Side-chain replacements in a minibinder against a Wallemia RanBD1 domain-containing protein

The target was a RanBD1 domain-containing protein from Wallemia, and the sequence used may represent one domain of it.

Target sequence: MVMKEMENVTKLHMQSKNGGWELYEGSSTKEAQEPLYIAEKGDSDDDNCCIKFTDRSSTVIARSSMPKMLAKRDSHITLFLGTENYTLNKQAWWKTQRNFTSCDGIDCSVIRVVRGFLQIVNSLNNHVLATFTYSHWSKKKLGVIRLYSAENLSDADKVLFTLVLSIMAKLERQRQLEVVL

Starting sequence of the 70-residue minibinder: SPKRTFEELARQAGGDLAKIRAAKAEFERLFGPMSPAMASNFFDLAKAYGDGNELYIEALLDEYEEMENN

Predicted starting complex, target first:
Amino acid sequence: MVMKEMENVTKLHMQSKNGGWELYEGSSTKEAQEPLYIAEKGDSDDDNCCIKFTDRSSTVIARSSMPKMLAKRDSHITLFLGTENYTLNKQAWWKTQRNFTSCDGIDCSVIRVVRGFLQIVNSLNNHVLATFTYSHWSKKKLGVIRLYSAENLSDADKVLFTLVLSIMAKLERQRQLEVVL
Amino acid sequence: SPKRTFEELARQAGGDLAKIRAAKAEFERLFGPMSPAMASNFFDLAKAYGDGNELYIEALLDEYEEMENN
């Protein structure tokens, strides 16, 4: 059971680019030619950071909004995808775990398991739906997103989980750099 | 193969830092020095084995293979 789910995995490679990031589909970074999604900084104000996501057709598919000061208070990250919004809610100001409801109504948690490994789990049964693993070997490559149980996820949830993990991976990287400095 | 030895040494070491250092030295005796990226991956892999984190283990082994092919 577990071995089969690990074998049916969709991979996306996340690379840093021009102050944002890009997501590439495929089994290897050497084979990636054109990004599937591009994340760029949008119009920010004094209190909020905004990210704009575009696809290969240059269509804006999503936007995210988050407070610039995420560490001091109960903060949320809002992702506008299609006609809906999704809020990544902290349970408490001192916790890094965030909760959200998926497009299909799955109660999900984004969890930092260890440094460099994030999971989206179904909160009711702890089934792992997606992961992010930080890459150590390249300064451009941030890491790899893996979508598990892809046959049971809608196309909308595959997009949602991909974008959520990319945001969380970027924030985790930035938080680590800020704390060390 | 180097990948099998990498995996086996990390698995046997588990989360014990002293054993991880010894296992790293043994790999390097057989196959030459690890890069900083390989060493970091090896430590994470050994700890993932100690924690029983099967999904992370698979991801770290994929990263090793990608490093070997580049």

All structures were predicted, and every effect on binding was a computational judgment of the modelled interface rather than a measurement.

In round 1, the replacements Y56L and N70D left predicted affinity essentially unchanged. In helix 4 of the binder, Y56 had rested against target V114, F117 and T133, whereas leucine reached only F117. Loop residue 70 still lay against target W137, and binder E63 lost its packing with target S135. A smaller hydrophobic residue thus appeared tolerable at 56, at least alongside N70D. The starting design remained the current lead.

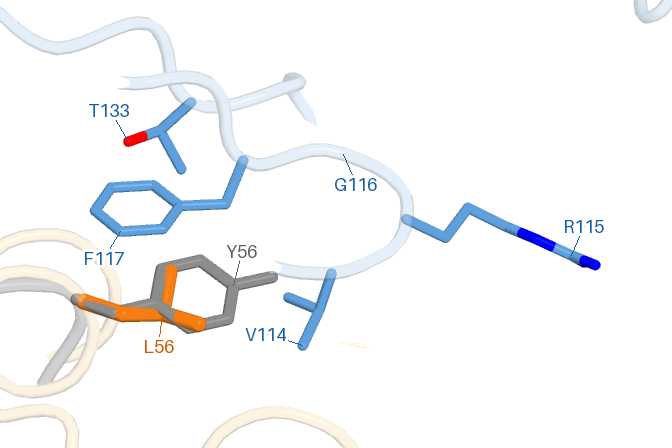
Y56L is shown near target V114, F117 and T133, with the old side chain in gray, the new one in orange and target residues in blue. Each close-up shows one of several predicted models, with close polar atoms joined by dashes; the text counts only contacts that most of the models share.

Round 2 combined D44K with E66D and gave a predicted loss. Position 44, in helix 3, only grazed target H136 before and after its charge was reversed. At 66, in helix 4, the shorter aspartate preserved both the contact with target W137 and the salt bridge to target K141. The contacts did not explain the loss, and neither replacement was kept.

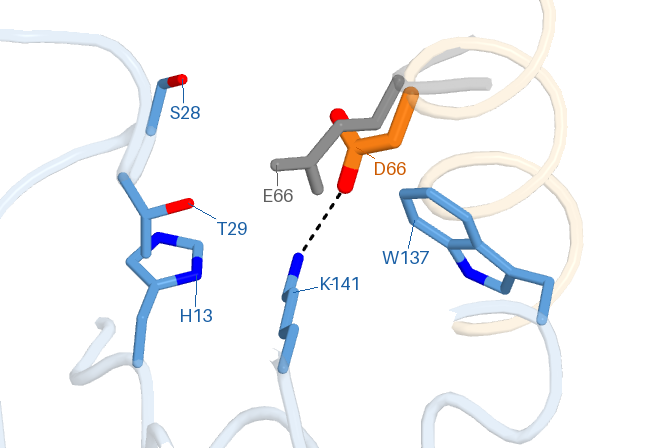
E66D is shown with target W137 and K141.

A37T, L55V and E66M, introduced together in round 3, were strongly disfavored by the calculation. The variant could not be placed reliably on the target. In the current lead, A37 of helix 3 touched target W137, L55 of helix 4 lay against target V128 and Y148, and E66 paired with target K141. Methionine could not supply that charge, but the three effects were inseparable.

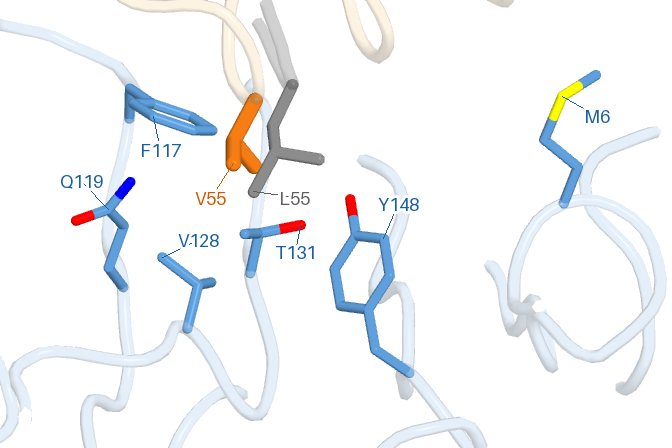
L55V is shown near target F117, V128 and Y148.

With E66L alone, in round 4, predicted affinity was lower. Leucine maintained the packing against target W137 but gave up the salt bridge to target K141. Hydrophobic contact apparently did not compensate for the missing carboxylate beside this lysine, and E66 was retained.

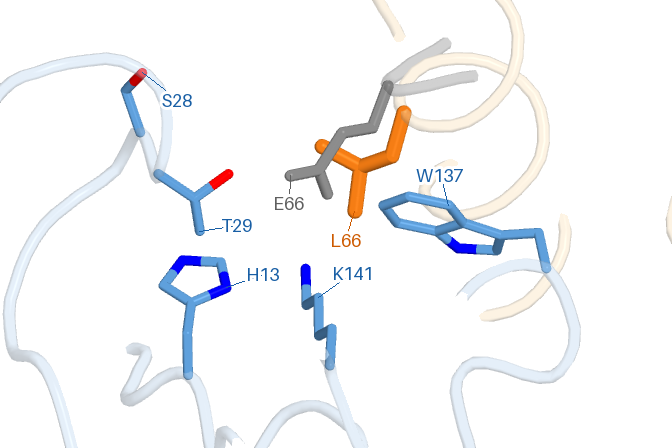
E66L is shown with target W137 and K141.

Round 5 paired A37R with Y56D, producing a large predicted loss and no dependable model of the complex. The first replacement put a long, charged side chain where alanine had met target W137. The second put a carboxylate where tyrosine had covered target V114, F117 and T133. Burying a charge on such a largely nonpolar surface is generally costly, although this round alone could not assign the effect.

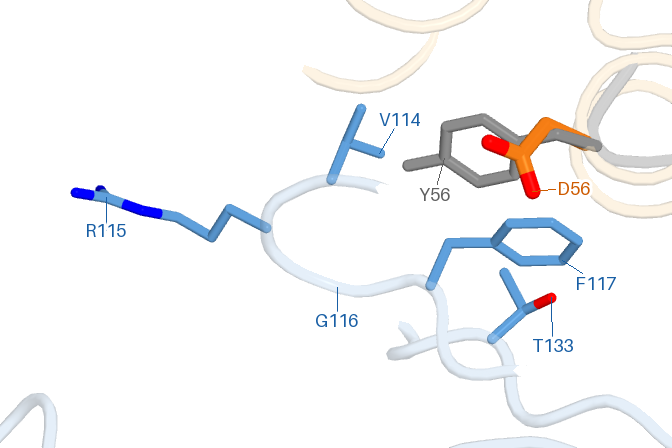
Y56D is shown near target V114, F117 and T133, with the variant laid onto the earlier design's pose.

The round 6 set, A37Y, S40A and A59I, was computed to be highly unfavorable, and its binding orientation was unresolved. Binder S40, in helix 3, had only brushed target H136, while A37 and the helix 4 residue A59 had sat against target W137 and T133, respectively. Enlarging two closely packed alanines may have crowded the interface, but no single replacement could be held responsible.

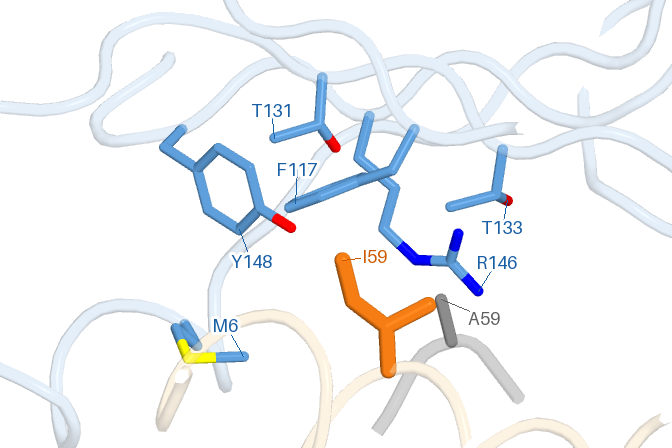
A59I is shown near target T131 and T133.

In round 7, L55V with E66F made predicted affinity much lower. Valine still met target V128 and Y148 and also reached F117. Phenylalanine, however, lost both the salt bridge and the W137 packing of E66, making only marginal contact with target S27, T29 and K141. Elsewhere, binder S40 settled against target H136, while binder E63 and N70 lost packing with target S135 and W137, respectively. The missing charge probably contributed, as in round 4, but a cost from valine could not be excluded.

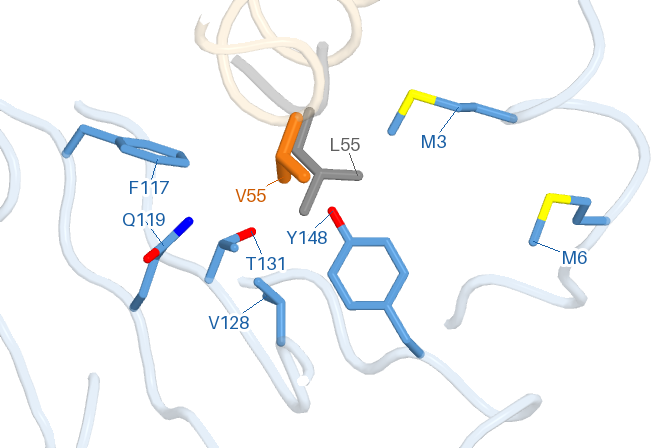
L55V is shown with target F117, V128 and Y148.

Round 8 tested Y56Q by itself, and the calculation strongly disfavored it. Glutamine kept contact with target F117 but not with V114 or T133. Leucine had shown the same reduced footprint in round 1 without an overall penalty. The difference suggested that this strand surface depended more on a hydrophobic partner than on every contact of the tyrosine ring.

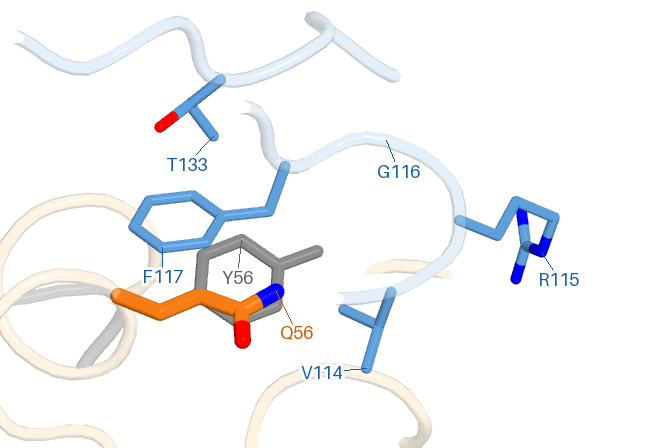
Y56Q is shown near target V114, F117 and T133.

L55A, the only replacement in round 9, also brought a large predicted loss. Where leucine had packed against target V128 and Y148, alanine merely skimmed target M6, F117, Q119 and Y148. A methyl group was probably too small to fill this hydrophobic site, and L55 stayed in place.

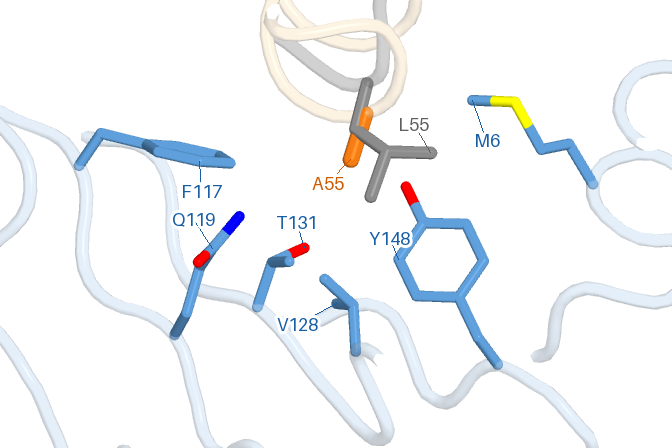
L55A is shown near target F117, V128 and Y148.

For E63F, in round 10, predicted affinity was far lower. This helix 4 glutamate had both packed against and hydrogen-bonded to target S135 and W137. Phenylalanine lay against target T133, S135 and V144 instead, without the hydrogen bonds or the W137 contact. The target loop seemed to need a polar acceptor here, which added nonpolar contact could not replace.

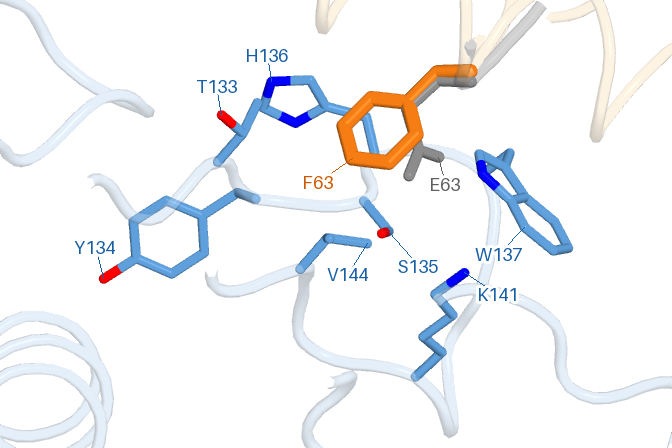
E63F is shown with target T133, S135, W137 and V144.

Round 11 examined A37R alone and found no appreciable change in predicted affinity. Arginine kept the contact with target W137, hydrogen-bonded to its backbone and extended to target H136. Binder N41 and E63 also engaged H136, with E63 gaining a hydrogen bond there while losing the one to W137. The extra contacts brought no net benefit, so the current lead kept A37. This tolerance pointed to Y56D as the likelier cause of the round 5 loss.

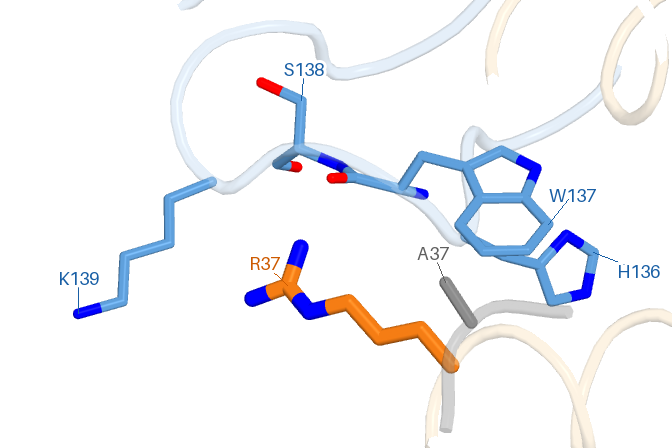
A37R is shown with target H136 and W137.

In round 12, E58P gave a predicted gain. Neither glutamate nor proline made a persistent target contact from this helix 4 position in the comparison, so the contacts offered no explanation. Proline usually disrupts a helix, and any indirect effect on the local backbone remained conjectural. The variant became the current lead.

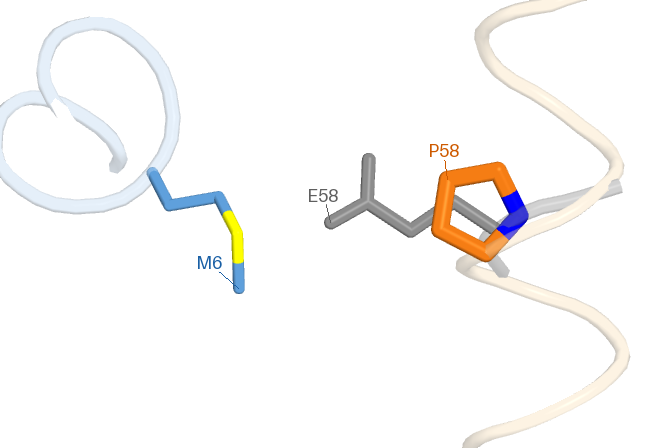
E58P is shown near target M6.

Round 13 added M67E and E68A, which were favored by the calculation. Near the end of helix 4, glutamate at 67 preserved the methionine's packing against target W137 and added a salt bridge to target K141. Position 68 went from no persistent contact to a faint one with W137. In helix 3 of the binder, M38 and N41 gained contact with W137, and N41 also with target H136.

Binder E63 meanwhile lost its hydrogen bond to W137 and a salt bridge it had made to K141 in the preceding lead, and binder E66 lost a hydrogen bond to the backbone of target T29. The new charge pair and fuller enclosure of the tryptophan plausibly outweighed these losses, though neither replacement was tested alone. Both were carried forward.

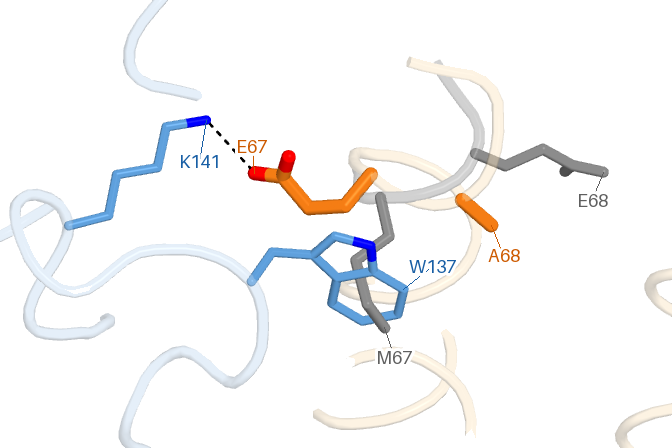
M67E and E68A are shown with target W137 and K141.

With Y49F, P58E and D62E in round 14, predicted affinity was higher. Position 49, in helix 3, had no lasting target contact with either ring. Restoring glutamate at 58 removed a contact that proline made with target M6 in the current lead. At 62, in helix 4, glutamate kept the salt bridges to target K11 and R146. Its longer reach may have suited those pairs, but the contacts did not identify the source of the gain. This variant became the current lead, so the proline was not retained.

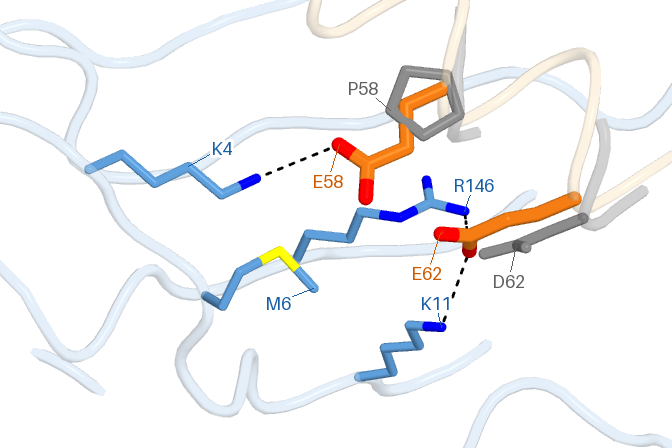
D62E and P58E are shown with target M6, K11 and R146.

M38L and E63H, combined in round 15, were computed to be very unfavorable and yielded no trustworthy binding arrangement. In the current lead, M38 rested on target W137, while E63 packed along target S135, H136 and W137 and hydrogen-bonded to H136, including its backbone. Histidine may have been unable to reproduce those bonds, in keeping with round 10, although M38L could also have contributed. Both were discarded.

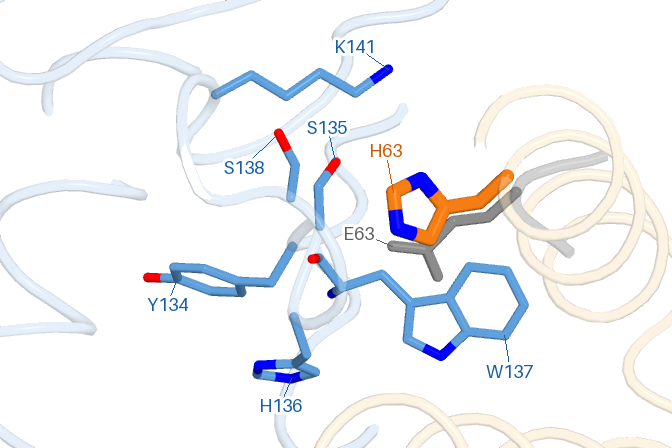
E63H is shown near target S135, H136 and W137.

In round 16, A37I, Y56F and E67Y together caused a large predicted loss. Isoleucine contacted target H136 as well as W137, and phenylalanine kept all three packing partners of Y56. Tyrosine at 67 stayed against W137 but lost the salt bridge to target K141. Binder E63 paired with that lysine and gave up its hydrogen bonds and packing with H136, while binder Y64 gained contact with W137. The disturbed polar network was a plausible cause, but it could not be traced to one replacement.

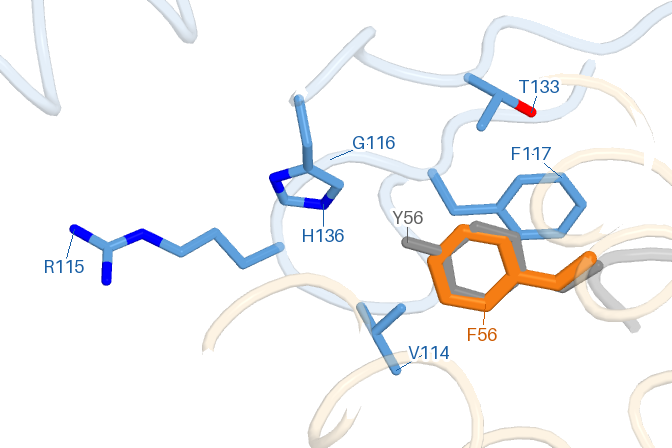
Y56F is shown with target V114, F117 and T133.

The best design overall was that of round 14, which differed from the start by Y49F, D62E, M67E and E68A. Its predicted affinity was much higher than that of the starting design, and its interface was modelled with confidence.

Final sequence: SPKRTFEELARQAGGDLAKIRAAKAEFERLFGPMSPAMASNFFDLAKAFGDGNELYIEALLEEYEEEANN

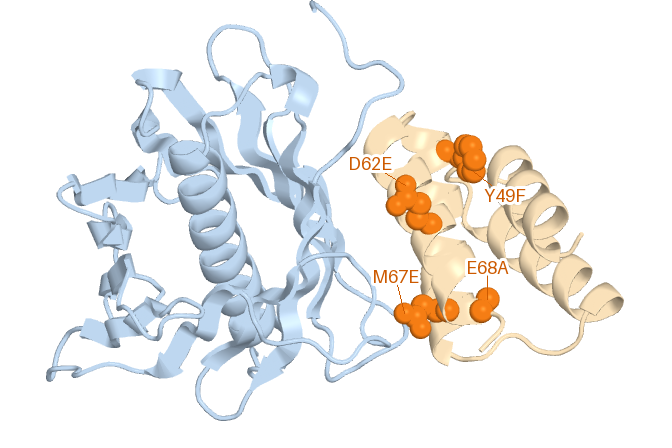
The final complex is shown with the target in pale blue, the binder in pale orange and the side chains that differ from the start as orange spheres.

Overall, the predictions favored a binder that set hydrophobic side chains against the target's strands and acidic ones beside them. Leucine at 55 suited target V128 and Y148, and tyrosine at 56 covered target V114, F117 and T133, with leucine apparently tolerated there. The small A59 also lay against T133. Glutamates at binder 62, 66 and 67 provided salt bridges, the first to target K11 and R146 and the others to target K141. Binder E63 and D44 hydrogen-bonded to target H136, while binder A37, M38, N41, E63 and E67 surrounded target W137.

The calculations argued most directly against shrinking L55 to alanine, placing a polar residue such as glutamine at 56, and exchanging E63 or E66 for a hydrophobic residue. Bulk at 59 and removal of the charge at 67 were disfavored only in combination with other replacements, and so remained less certain liabilities.